# Substitutions in a minibinder against a Nocardia ESAT-6-like protein

Target, an ESAT-6-like protein from Nocardia: MAHQILQVGLAQLRRGASRFAEHHGDLSGVMADIHRGHDRLQDTWSGASADAIHEVWDALHPRVRAHIDRITTHAEHLNSAATTYQSIDSDNASDIGGTAAQRKV

Starting minibinder: NDDDDDEDVEKLATFAFILIRLVIRFIKFGVDMFDYPPQVPGDEADEIIELAEEALELAKEVIPVAKRTLKLVKKKKKKKDDDQ

All structures and effects on binding described here were computed, and none has been tested experimentally.

## Contacts along both helices

Trial 1 made F15N, R21Y, L58A and R68T in the starting binder, and predicted affinity fell sharply. In the first helix, F15 had rested against target I34, H38 and L41, while L58 in the second had met target R63, V64 and H67. Shrinking both may have removed too much nonpolar surface, but the variant could not be placed reliably.

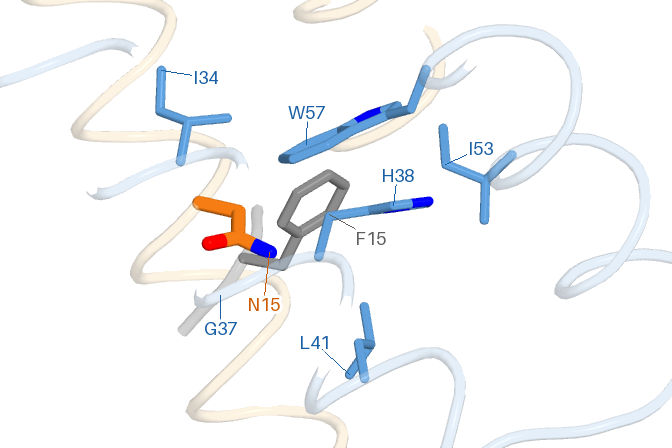
F15N near target I34, H38 and L41, with the old side chain gray, the new one orange and target residues blue. In every panel, a dashed line is a polar contact in that particular model; only those that persist from model to model count as bonds in the text.

In trial 2, I18E, R21W, I48Q and L51E were predicted to weaken binding. Binder E18 brought negative charge close to target D33, just as W21 gave up the salt bridge to it. These changes may have outweighed the new bonds from E51, in the second helix, to target H67, R70 and H74. The starting sequence remained the working design.

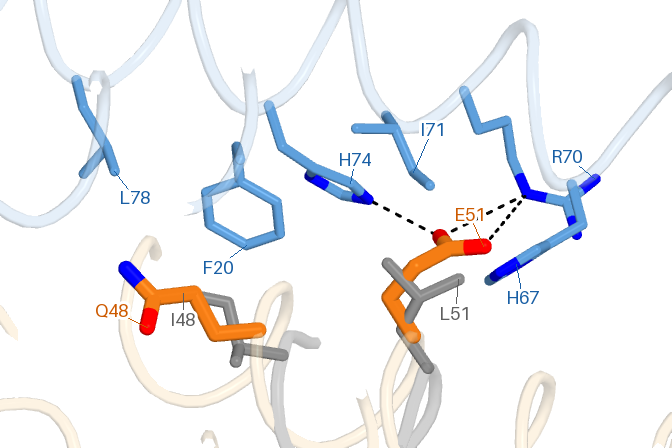
L51E and I48Q beside target F20, H67, R70 and H74.

Trial 3 paired R25L with Y36F and was predicted to be helpful. In the first helix, L25 surrendered a salt bridge to target D26 but reached V30 as well as D26 and L27, suggesting that this patch suited a nonpolar side chain. Loop residue 36 kept its backbone hydrogen bond to target R19. The separate contributions were unknown, and both substitutions entered the working design.

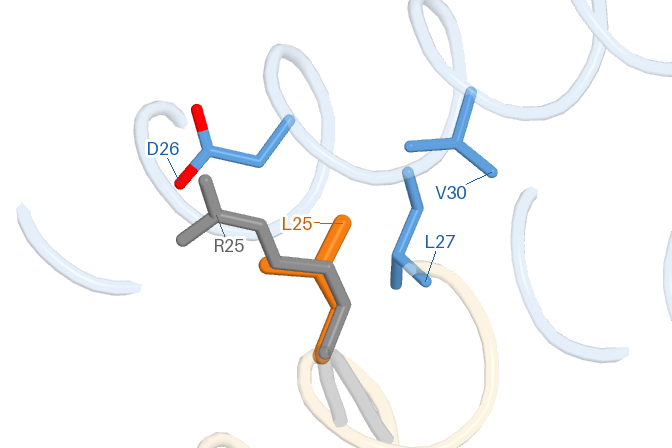
R25L beside target D26, L27 and V30.

Predicted affinity dropped steeply with E54I and R68M in trial 4. Both sat in the second helix, where E54 had formed a hydrogen bond to target H67 and a salt bridge to R70. Isoleucine could make neither, a plausible cost, while residue 68 only grazed the target in either form. The binder also shifted position.

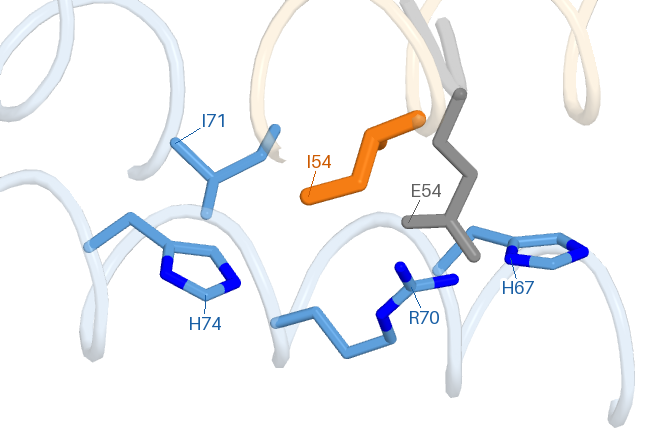
E54I near target H67, R70 and I71, with the models superimposed.

Trial 5, F15I with L22Y, was predicted to be very harmful. Binder L22 had nestled among target V30, I34 and W57, where tyrosine might have been too large or polar, and isoleucine offered less surface at 15. With no dependable model of the complex, both explanations stayed tentative.

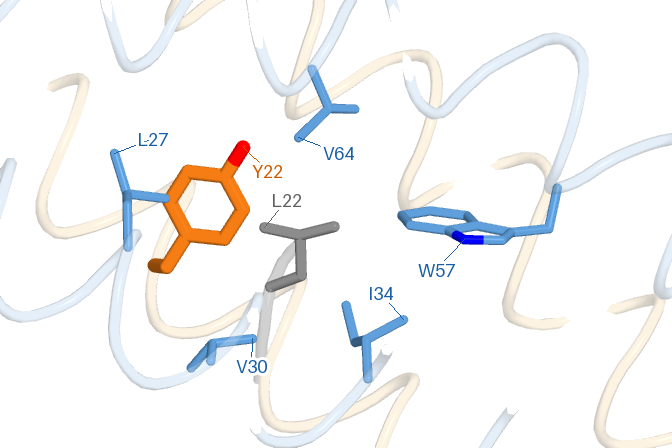
L22Y overlaid on the earlier complex near target V30, I34 and W57.

## The loop and the flanking helical faces

F29L, M33S, E44I and L72A lowered predicted affinity in trial 6. Late in the first helix, L29 lost touch with target H67, and S33 scarcely reached target F20. In the second, I44 could not keep glutamate's hydrogen bonds to target H74 and H77, and A72 exchanged target S49 and I53 for W45. Any of these could have contributed.

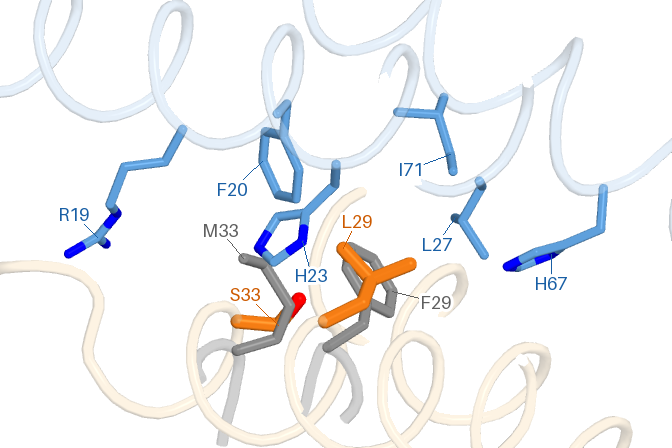
F29L and M33S near target F20, H23, H67 and I71.

Trial 7 introduced R21M and L25R, which were predicted to weaken binding greatly. Binder M21 lost the salt bridge to target D33 and only brushed V30. Binder R25 regained its bridge to target D26 but left V30. Uncovering that valine may have mattered, as trial 3 had hinted.

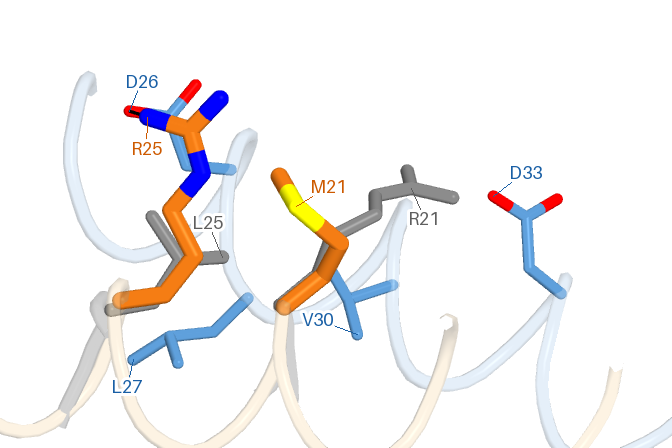
L25R and R21M beside target D26, L27, V30 and D33.

For trial 8, the substitutions were F15W, E44I, L51I and L72A, and predicted affinity fell a long way. Binder W15 reached further than phenylalanine, to target I53 and W57, and I51 added target F20 and H74. However, I44 again lost its hydrogen bonds, and A72 held no lasting contact. Those losses may have masked gains elsewhere.

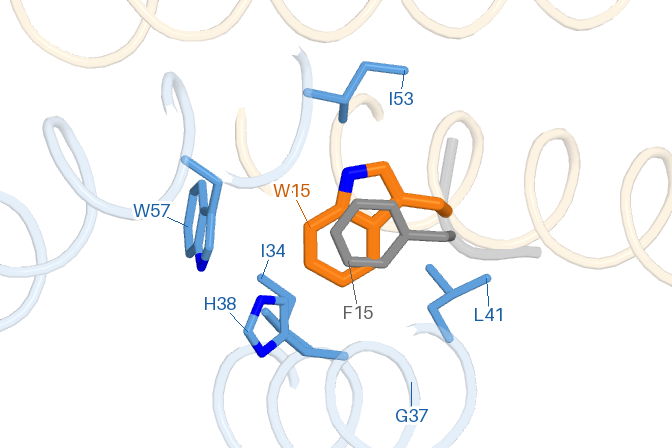
F15W among target I34, H38, L41, I53 and W57.

Trial 9 combined I18L, F26L, P38K and K76I and was predicted to be harmless. Binder L18 lay against target D33 and I34 just as isoleucine had. Further along that helix, L26 retained target L27 but lost V64 and H67, while loop residue 38 left target F20. Residue 76 lost a marginal contact with target W45. These contacts seemed dispensable, but with no gain the working design stood.

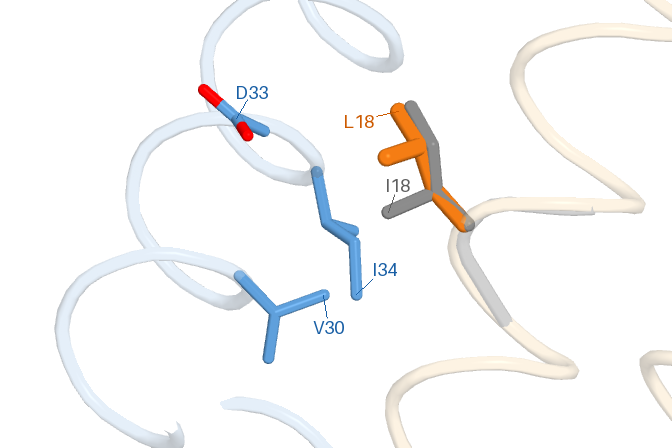
I18L near target V30, D33 and I34.

## The surface around target V30 and W57

L19H and E61W, in trial 10, were predicted to be harmful. In the first helix, the more polar H19 kept target I34 but lost W57. In the second, W61 stayed against target L60 but could not replace glutamate's salt bridge to R63. Either loss could have explained the decline.

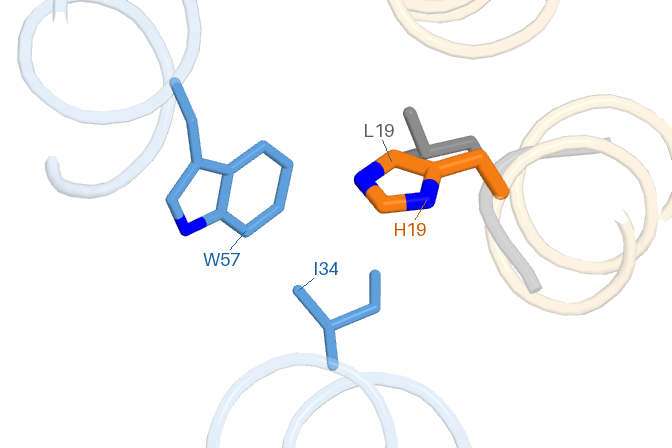
L19H beside target I34 and W57.

Trial 11 made R21Y, L22I, Q39D and E54D, with a large fall in predicted affinity. No trustworthy arrangement emerged. The substitutions altered the binder's leucine against target W57 and three polar links: R21 to target D33, loop Q39 to target Q12, and E54 to target H67 and R70. Their effects could not be separated.

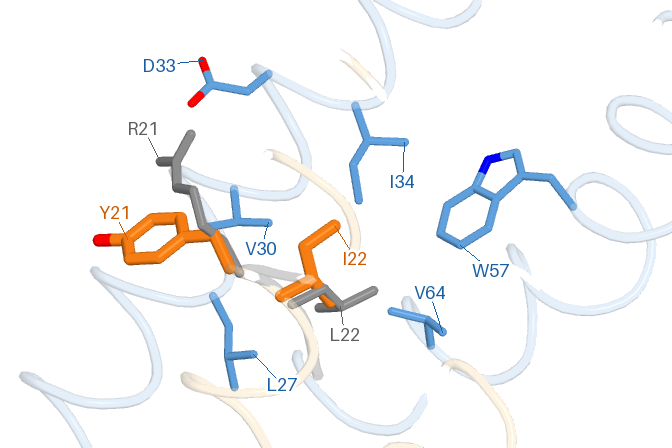
L22I and R21Y overlaid on the earlier complex near target V30, D33, I34 and W57.

R21F and R68M were predicted to weaken binding severely in trial 12. Neither new side chain held a stable contact, so the binder lost R21's links to target V30 and D33. Its D32 also lost bonds to target R19. Removing two positive charges might have mattered, though R68's faint contacts explained little.

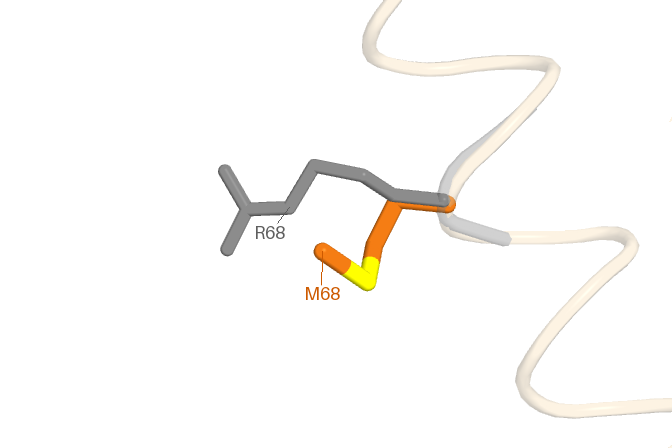
R68M with the models superimposed and no target residue close enough to draw.

In trial 13, L22T and L25E sent predicted affinity far down. The shorter T22 no longer reached target W57, while E25 left target L27 and V30 and placed its negative charge near D26. Lost nonpolar contact and repulsion probably acted together.

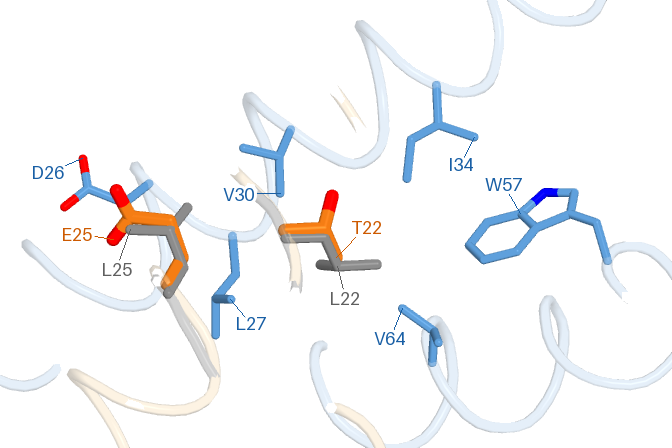
L22T and L25E near target D26, L27, V30 and W57.

Trial 14 brought together D8I, L12A, F15W and I18L, all in the first helix, and was predicted to strengthen binding. Where aspartate had skimmed target T44, I8 settled against T44 and W45. Binder A12 and L18 kept their predecessors' partners. Binder W15 extended to target I53 and W57 and hydrogen-bonded to the backbone of I34, which phenylalanine's ring could not do.

The added contacts apparently outweighed losing the hydrogen bond from binder K11 to target T44 and the salt bridge from binder R21 to target D33. No single substitution could be credited, especially as F15W had also appeared in trial 8. All four joined the working design.

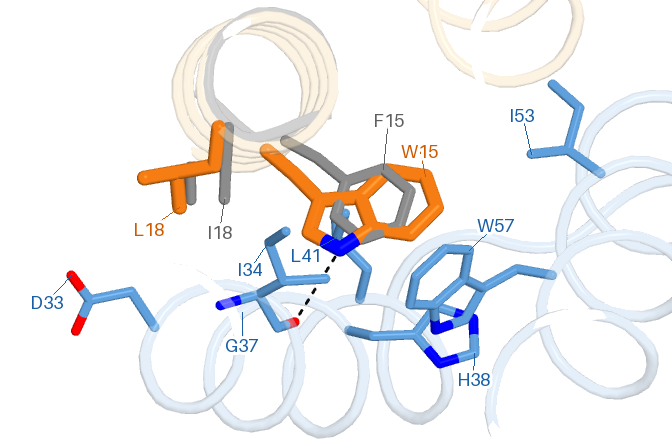
F15W and I18L among target D33, I34, H38, I53 and W57.

## The histidine-rich surface and the helix ends

With F29L and E44V in trial 15, predicted affinity fell. Binder L29 kept phenylalanine's partners, target F20, H23 and I71. Binder V44 traded target H74 and H77 for L78, losing a hydrogen bond to H74. That made position 44 the likelier cause, although the loop's contacts changed too.

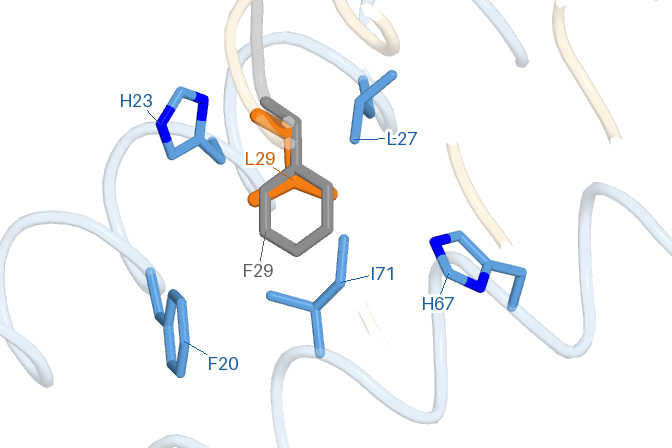
F29L beside target F20, H23 and I71.

Trial 16 made A12V, L18M, F36Y and L72E and was predicted to be highly harmful. Binder V12 and M18 kept the same neighbors, but Y36 lost the backbone bond to target R19 and the binder moved. E72 abandoned target W45, S49 and I53, suggesting that a carboxylate suited this largely nonpolar patch poorly.

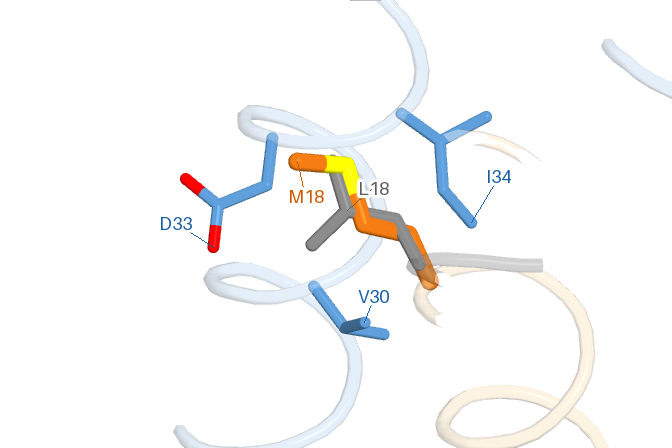
L18M near target V30, D33 and I34.

L25F, F26Y, K28M and F29L left predicted affinity essentially unchanged in trial 17. Binder F25 covered the same patch as leucine, and Y26 added hydrogen bonds to target H67 and the V64 backbone. Meanwhile, M28 drew away from target H23 and L29 lost target F20. Gains and losses may have canceled, and the working design stayed as it was.

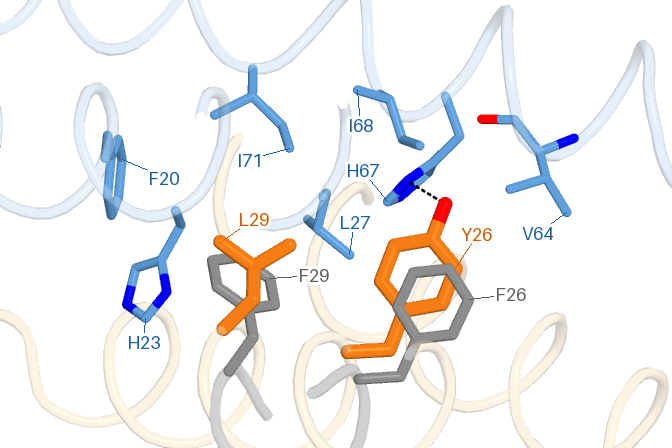
F26Y and F29L near target F20, H23, V64 and H67.

Trial 18, comprising L18I, F26E, V62I and R68K, was predicted to be harmless. Binder E26 lost target V64 but kept L27 and hydrogen-bonded to H67. The other substitutions preserved their chemistry and changed few contacts, with K68 still against target I53. None was carried forward.

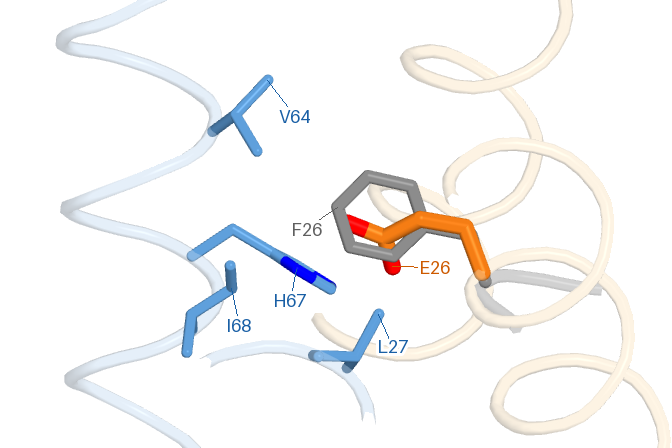
F26E beside target L27, V64 and H67.

## What the target favors

The best design came from trial 14 and carried D8I, L12A, F15W, I18L, R25L and Y36F. Its complex was modeled with confidence, and it was predicted to bind far more strongly than the starting binder.

Final sequence: NDDDDDEIVEKAATWAFLLIRLVILFIKFGVDMFDFPPQVPGDEADEIIELAEEALELAKEVIPVAKRTLKLVKKKKKKKDDDQ

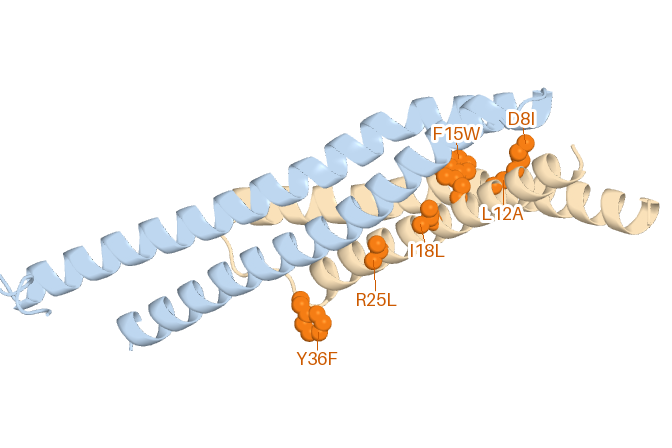
The final complex, with the target pale blue, the binder pale orange and side chains that differ from the start as orange spheres.

The predictions favored a nonpolar first-helix face, though every trial changed several residues at once. That face had I8 against target T44 and W45, W15 reaching between target I34, L41 and W57, and leucines at 19 and 22 against target I34 and W57. Leucine or isoleucine served at 18, and leucine or phenylalanine at 25. Position 26 accepted varied chemistry. In the second helix, the favored design kept L51 and L58 around target H67, and L72 against target W45 and I53.

Polar support came from binder D32 at target R19, E44 at target H74, E54 at target R70 and E61 at target R63. Every variant that replaced binder R21 fared worse, although its salt bridge was absent from the final model.

The predictions argued against acidic side chains at binder 18 and 25, near target D33 and D26, against replacing L22, against nonpolar residues at 44 and 54, and against shrinking or charging L72.